Nanobody design against a rhodanese-like domain-containing protein

The target is a rhodanese-like domain-containing protein from Candidatus Trichorickettsia mobilis.

Target sequence: MTVRNLTSIEAYGLMQTTLGSMLIDVRTDKEWQENGVILNNKHNIILLLSWRILPDMVQNPSFVEEMSIKVNDYHTHLFFLCRSGVRSFEAANFITNHGYLNCYNIVDGFLGGEHGKGWKNNNLPWQVL

Starting nanobody, numbered sequentially along the chain: EVQLVESGGGLVQAGGSLRLSCVASGIDVEKSVIAWYRQPPGNERDWVATIFKDLLFYADSVKGRFTVSRDNAKNTLYLQMNSLEPEDTATYYCWDPFNNIWGQGTLVTVSS

In silico complex, binder last:
């Protein structure tokens, strides 16, 4: 199945209303430290889990195992985020192929790109780590 | 500028049905994320359902009984509530999370 693309604004709206939804921030540790992270609140659970690992940016071999530990309900609505929507699309498709039924890609990411301004530049909630 | 107005609440017997309306102005319901919430007497607001285009999300407590739909020409959302139970008694609100705008609410009372 094709992973549904959403802008950061659309994903934020859905996350604010959808009970038990999670955001999976698949950026690197360096990006979290340098550019900030999205805030937890009482309705949103944020998981920081890199899809690609520095320095070589190879795929994280533990990604599916870590996901299964943290997200044991295959019906959970999962919103995947990276810098500009590419890595998060890859991760969302990978996880969909492992039986997760409700994966979405935040197509403009945290910092923006071709498909929008991104989470941070749309002034959605974020914090310095 | 954004307004949401709910209507259609009332008194209904357990097992009955009601349809609530949420009329929007200042936003386009076809392109917006909008949610239904409810506030039981003396309790906090609980999420009921969310609609965005063809995406429909429901709380477990209402799945199979409640249906959200949209009439784009009237810029209106509907919440069809079937098989109502006394625990569905609440004031029902629609909410625009992006603008953080709530409607005034419409009271639904389900009697046993």
């Amino acid at each position: 199945m094709t992973v549904r693309n959403l802008t950061s604004i659309e994903a934020y709206g859905l996350m604010q209303t959808t009970l038990g939804s999670m955001l999976i921030d698949v950026r690197t540790d360096k990006e979290w430290q340098e550019n900030g992270v999205i805030l937890n609140n009482k309705h949103n659970i944020i998981l920081l889990l890199s899809w690609r690992i520095l320095p070589d940016m190879v795929q994280n071999p533990s990604f599916v195992e870590e996901m299964s530990i943290k997200v044991n309900d295959y019906h959970t609505h999962l919103f995947f985020l990276c810098r500009s929507g590419v890595r998060s699309f890859e991760a969302a498709n990978f996880i969909t192929n492992h039986g997760y039924l409700n994966c979405y890609n935040i197509v403009d990411g945290f910092l923006g790109g071709e498909h929008g301004k991104g989470w941070k530049n749309n002034n959605l909630p974020w914090q310095v780590l | 500028e954004v307004q949401l107005v709910e209507s259609g609440g009332g008194l209904v017997q357990a097992g009955g049905s009601l349809r609530l309306s949420c009329v929007a102005s200042g936003i386009d319901v076809e392109k917006s994320v909008i949610a239904w919430y409810r506030q039981p007497p003396g309790n906090e607001r609980d999420w009921v359902a969310t609609i965005f285009k063809d995406l429909l999300f429901y709380a477990d407590s209402v799945k199979g009984r409640f249906t959200v739909s949209r009439d784009n020409a009237k810029n209106t959302l509907y919440l069809q509530m079937n098989s109502l139970e006394p625990e569905d008694t609440a004031t029902y609100y629609c909410w625009d999370p992006f603008n953080n705008i709530w409607g005034q609410g419409t009271l639904v009372t389900v009697s046993s």

All structures here are modelled, and every statement about binding is a prediction drawn from them rather than a measurement.

1. The replacement L55V, in the binder's CDR2, is expected to hurt. Leu55 rests against Arg4 and Tyr104 on the target's strands, whereas the valine candidate has no reliable pose. Valine is shorter and branches close to the backbone, so it may not reach these residues. The starting design remains the incumbent.

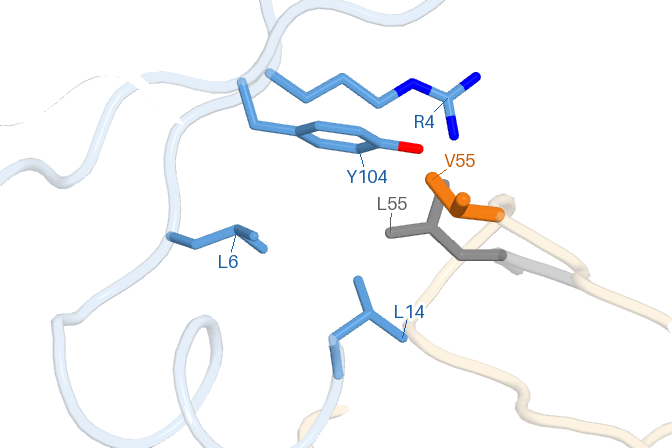
L55V near target Arg4, Leu6, Leu14 and Tyr104, with the old side chain gray, the new one orange and target residues blue. Here and below, any dashes link polar atoms that lie close in one sampled model; the text follows the consensus of the predictions, so the two can differ.

2. With D54L, also in CDR2, the modelled interaction gets weaker. Asp54 forms a salt bridge with target Arg4, and without it the candidate cannot be placed with confidence. Leucine is similar in size but uncharged, which suggests that the charge pairing matters. Asp54 stays.

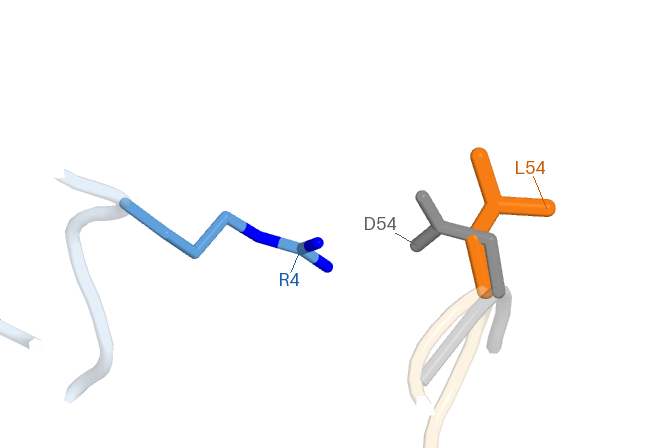
D54L, laid onto the incumbent's pose, beside target Arg4.

3. F57W is predicted to reduce binding. In CDR2, Phe57 lies against target Leu14 and the loop residues Thr18 and His77. Tryptophan preserves the aromatic character, yet its pose is uncertain, perhaps because the larger ring system crowds this space. The incumbent stands.

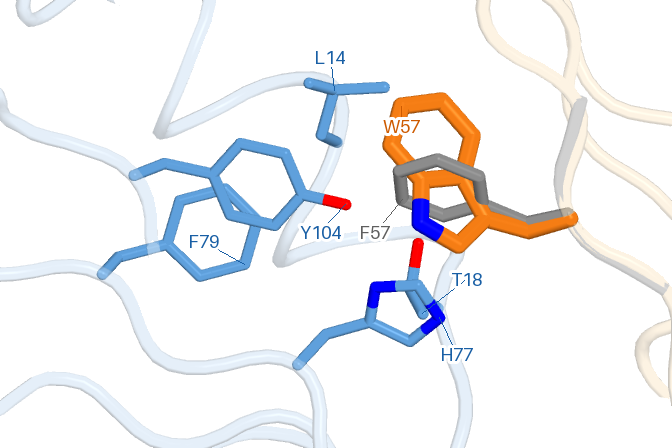
F57W, overlaid on the incumbent's pose, with target Leu14, Thr18, His77, Phe79 and Tyr104.

4. In CDR1, V33H weakens the modelled interaction and is set aside. Val33 meets Gly13 and Leu14 on the target's helix, where glycine's lack of a side chain allows a close approach. Histidine, which yields no dependable pose, is probably too bulky or too polar for this spot.

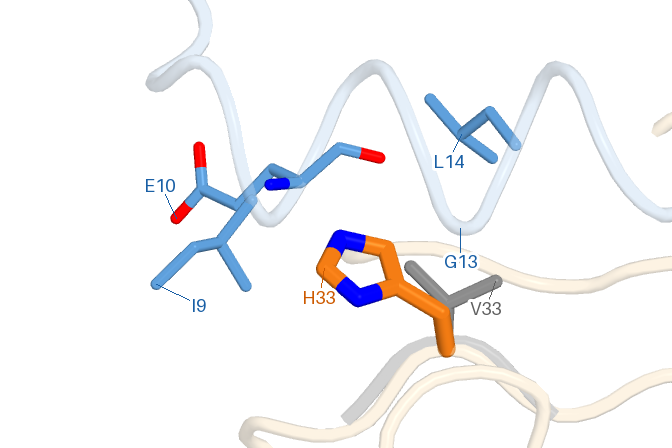
V33H, placed on the incumbent's pose, with target Ile9, Glu10, Gly13 and Leu14.

5. The CDR3 replacement F98L is expected to help greatly. Phe98 touches only target Ile9, while Leu98 keeps that contact and also reaches Gly13, one helical turn along. A smaller, flexible aliphatic side chain seems to fit the helix surface better than a flat ring. This candidate becomes the incumbent.

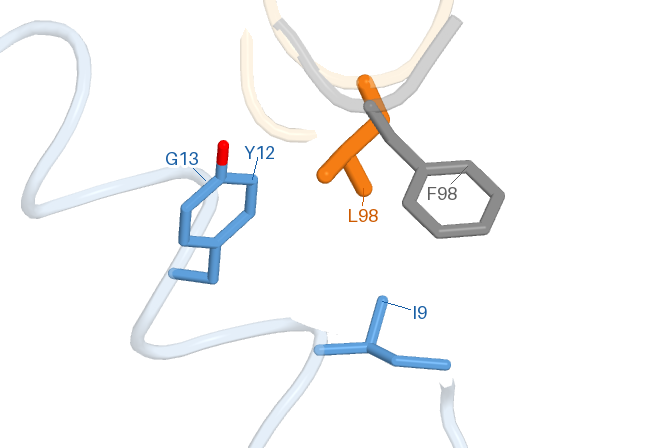
F98L beside target Ile9, Tyr12 and Gly13.

6. Predicted binding falls with N100D. Neither asparagine nor aspartate at this CDR3 position makes steady contact with the target, but binder Leu98 loses its hold on target Gly13. The added charge may shift the loop in this setting, although the contacts do not establish a cause. The incumbent is unchanged.

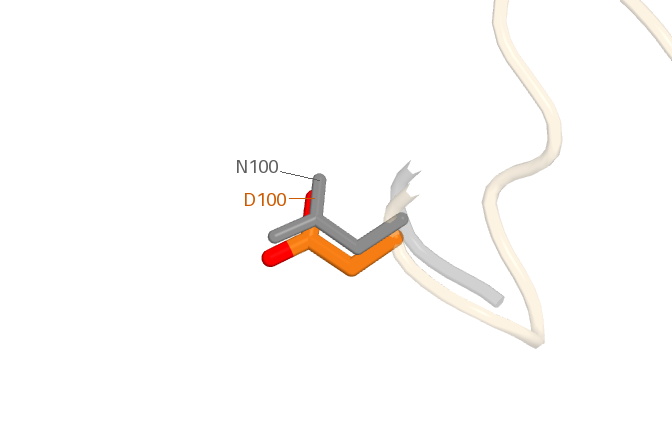
N100D, with no target residue close enough to be drawn.

7. Together, F57S, W95D and L98Q make the modelled interaction much weaker. In the incumbent, Phe57 covers target Leu14, Thr18, His77 and Tyr104, Trp95 in CDR3 leans on Gln16 and Thr17, and Leu98 meets Ile9 and Gly13. With all three made polar, no convincing pose remains. Lost hydrophobic packing is a likely reason, but the blame cannot be divided, and none is kept.

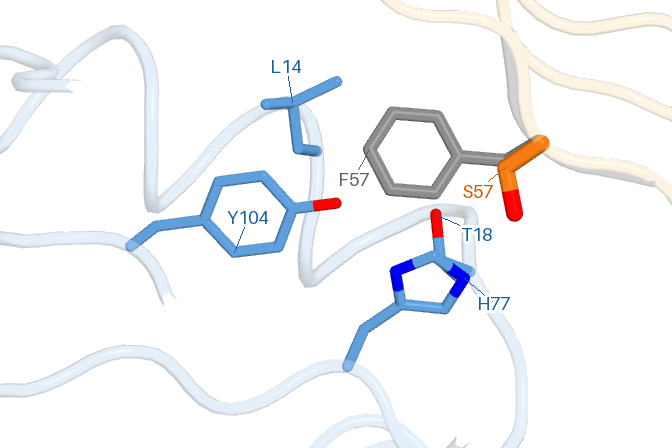
F57S, set on the incumbent's pose, with target Leu14, Thr18, His77 and Tyr104.

8. The combination L55F, F57G and L98P is expected to hurt severely and is discarded. It puts a ring where Leu55 meets target Arg4 and Tyr104, strips away the side chain facing Thr18 and His77, and constrains the backbone opposite Ile9 and Gly13. Any of these could account for the candidate's unsettled placement.

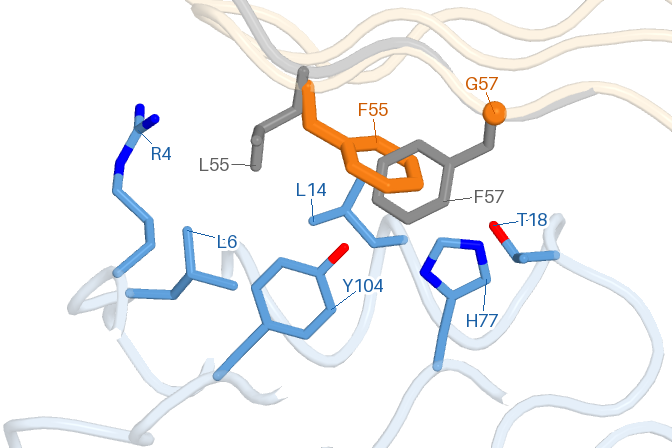
L55F and F57G, superimposed on the incumbent's pose, with target Arg4, Leu6, Leu14, Thr18, His77 and Tyr104.

9. V33T brings a large drop in predicted binding. Threonine has nearly the shape of valine, with a hydroxyl in place of one methyl, yet the fit against target Gly13 and Leu14 gives way to an uncertain pose. The position appears to need a nonpolar surface as well as a compact one, so Val33 is retained.

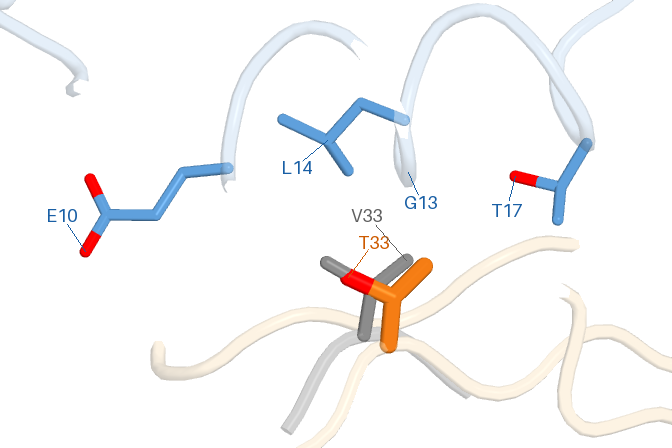
V33T among target Glu10, Gly13, Leu14 and Thr17.

10. V29I leaves the modelled interaction about the same. Neither side chain at this CDR1 position touches the target consistently, so the extra carbon presumably has little to act on. The incumbent keeps Val29.

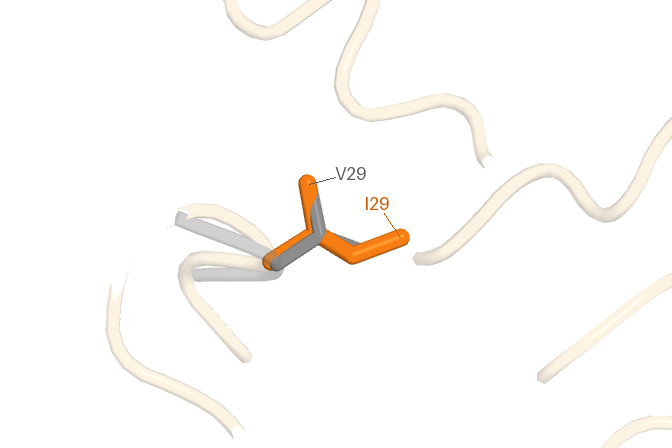
V29I, with no target residue near enough to appear.

11. For T50D, the prediction is much weaker binding. Thr50 in CDR2 both hydrogen-bonds to target Thr17 and presses against it, while the aspartate candidate finds no trustworthy pose. Aspartate can accept hydrogen bonds, but it lacks the hydroxyl and methyl, and its charge is probably costly to bury here. Thr50 remains.

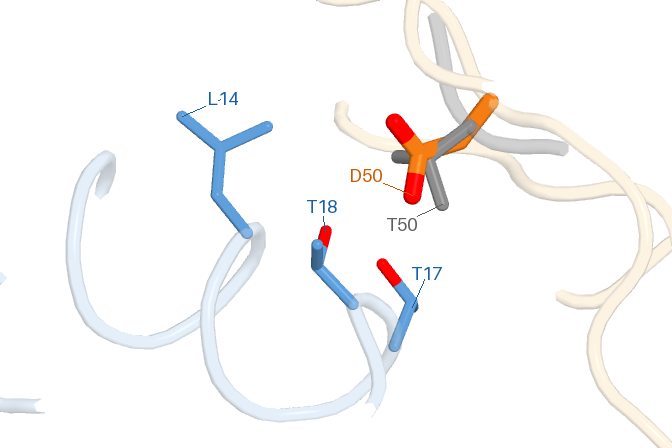
T50D, laid onto the incumbent's pose, with target Leu14, Thr17 and Thr18.

12. When I34M, F57M and N100D are made together, the modelled interaction gets stronger. Positions 34, in CDR1, and 100 have no steady target contact before or after. Met57 only grazes target Leu14, Thr17, Thr18, His77 and Tyr104, most of which Phe57 packs against, and framework Trp47 loses its packing on Thr17, Thr18 and Leu19. These thinner contacts do not explain the gain. No single replacement can take the credit, and N100D alone is unfavorable in candidate 6. All three pass into the new incumbent.

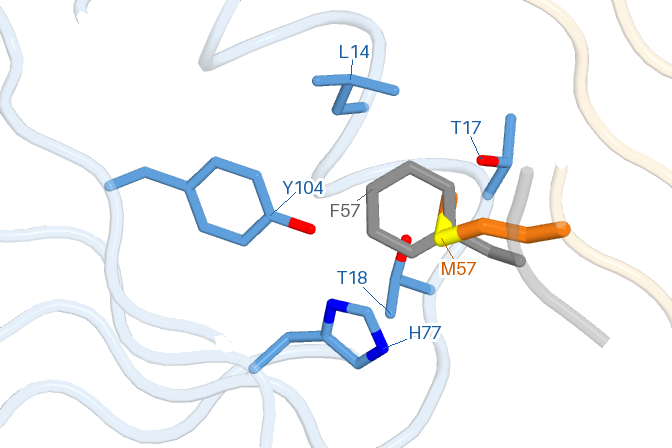
F57M with target Leu14, Thr17, Thr18, His77 and Tyr104.

13. V33Y is expected to hurt badly and is not adopted. The close fit of Val33 on target Gly13 and Leu14 is replaced by a doubtful pose, plausibly because tyrosine's ring has no room against the helix. Along with histidine and threonine, this points to a site that tolerates neither bulk nor polarity.

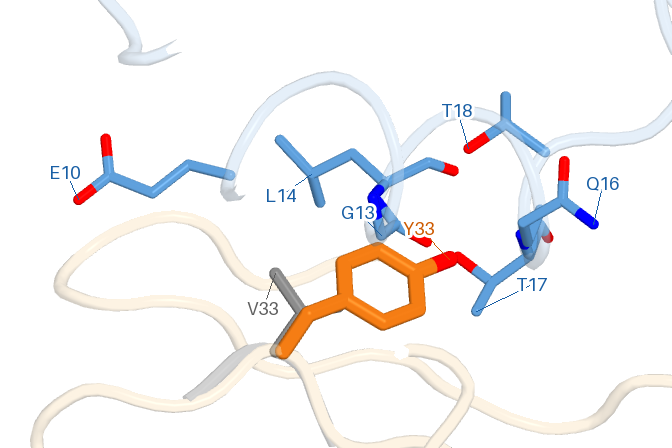
V33Y, overlaid on the incumbent's pose, with target Glu10, Gly13, Leu14, Gln16, Thr17 and Thr18.

14. Modelled binding weakens sharply with L55Y. In the present incumbent, Leu55 packs against target Leu14, a pairing of two aliphatic side chains. The tyrosine candidate has no secure placement, and its long, rigid side chain may suit this patch poorly. Leu55 is kept.

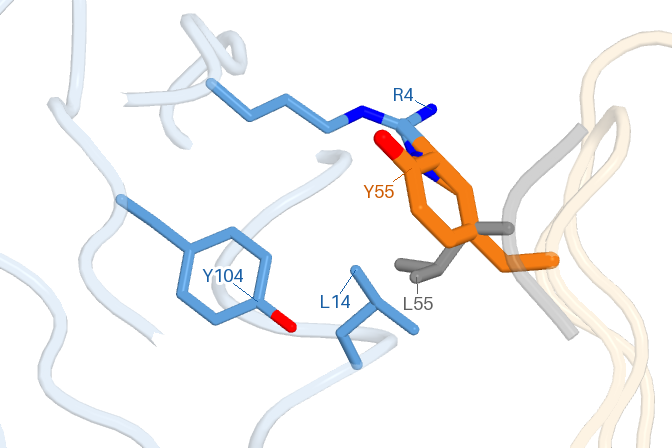
L55Y near target Arg4, Leu14 and Tyr104.

15. F52M, L55E and M57I, all in CDR2, are jointly predicted to do considerable harm. Phe52 spans target Leu6, Glu10 and Leu14, Leu55 also meets Leu14, and Met57 brushes the surface nearby. The candidate lacks a credible pose. Removing the ring or placing a charge beside Leu14 could be responsible, but neither is tested alone. The incumbent stands.

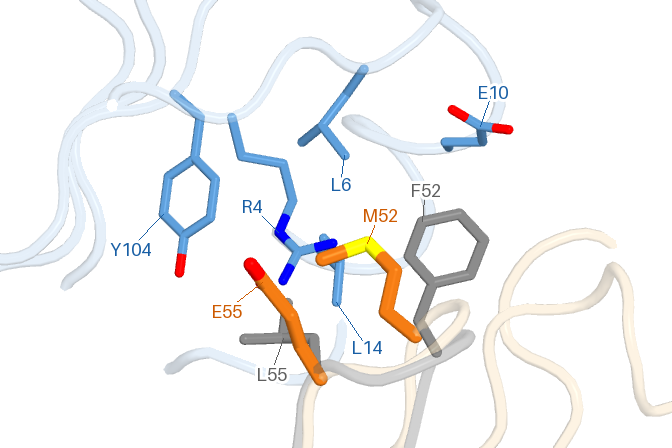
F52M and L55E, placed on the incumbent's pose, with target Arg4, Leu6, Glu10, Leu14 and Tyr104.

16. With P97Q in CDR3, the modelled interaction becomes far weaker. Pro97 sits against Gly13, Gln16 and Thr17 of the target's helix, whereas glutamine leaves the pose unresolved. Proline offers a compact nonpolar ring and restrains the loop, and a long, flexible amide probably supplies neither benefit. Pro97 stays.

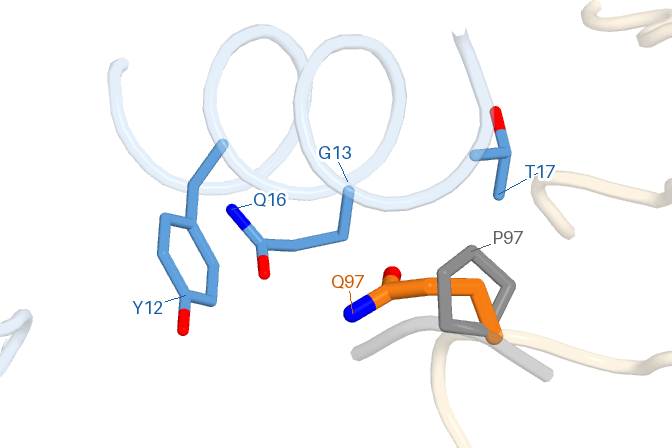
P97Q with target Tyr12, Gly13, Gln16 and Thr17.

17. L55S is expected to hurt greatly and is dropped. The packing of Leu55 on target Leu14 has no clear counterpart, as the serine candidate cannot be positioned reliably. Since valine and tyrosine also fare poorly, the site seems to call for leucine's particular reach and nonpolar shape.

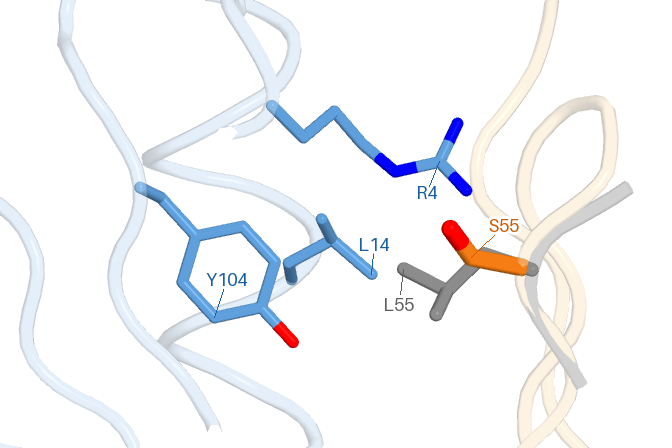
L55S, set on the incumbent's pose, with target Arg4, Leu14 and Tyr104.

18. P97S causes a steep decline in predicted binding. Where proline packs on target Gly13, Gln16 and Thr17, serine merely skims Gly13. Binder Ala35 and Thr50 also lose their packing on Thr17, and Leu98 comes away from Ile9, although Trp47 regains contact with Thr17. These wider losses suggest that proline helps seat the whole binding face on the helix. The incumbent is retained.

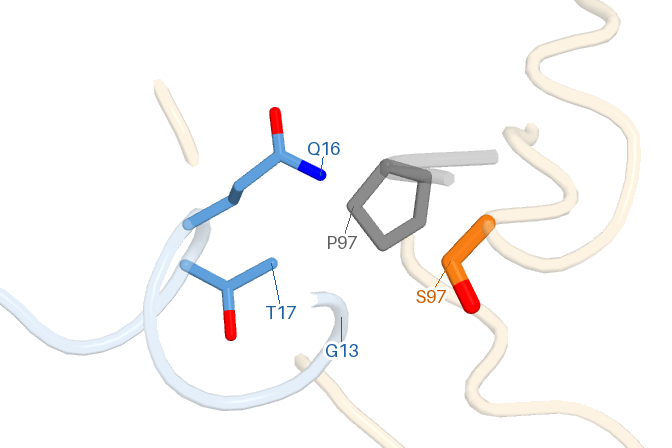
P97S beside target Gly13, Gln16 and Thr17.

The best design overall is candidate 12, which carries I34M, F57M, F98L and N100D. It is predicted to bind far better than the starting nanobody, and its interface is modelled with confidence.

Final sequence: EVQLVESGGGLVQAGGSLRLSCVASGIDVEKSVMAWYRQPPGNERDWVATIFKDLLMYADSVKGRFTVSRDNAKNTLYLQMNSLEPEDTATYYCWDPLNDIWGQGTLVTVSS

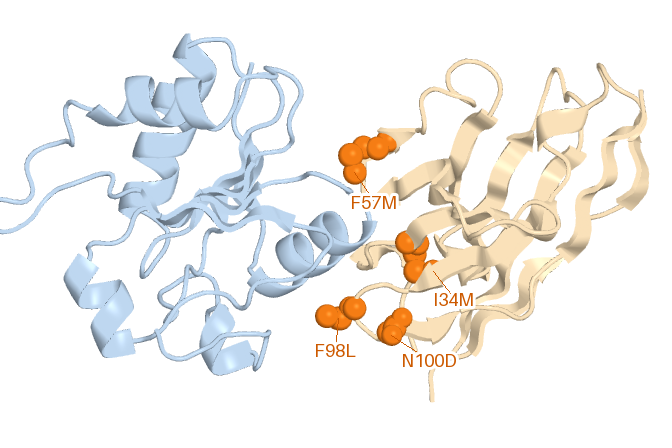
The whole final complex, with the target pale blue, the binder pale orange and the side chains that differ from the start as orange spheres.

For this target, the predictions favor a close, largely nonpolar fit along the helix from Ile9 to Thr17. Binder position 33 is best served by a compact valine against target Gly13 and Leu14, and position 97 by proline against Gly13, Gln16 and Thr17. At position 98, facing Ile9, leucine is preferred to phenylalanine, the only gain traced to a single replacement. Leucine is also favored at 55, beside target Leu14. The aromatic Phe52 and Trp95 and the small Ala35 complete the packing, although none is varied alone.

The favored polar contacts are an uncharged hydrogen-bonding threonine at binder position 50 for target Thr17, and an acidic residue at 54 for target Arg4. The final model also pairs binder Lys53 with target Glu10 in a salt bridge, whose contribution is untested. Position 57 accommodates phenylalanine or, alongside I34M and N100D, methionine.

The predictions argue against bulky or polar side chains at 33, shorter or aromatic ones at 55, tryptophan at 57, an acid at 50, and the loss of either the charge at 54 or the proline at 97.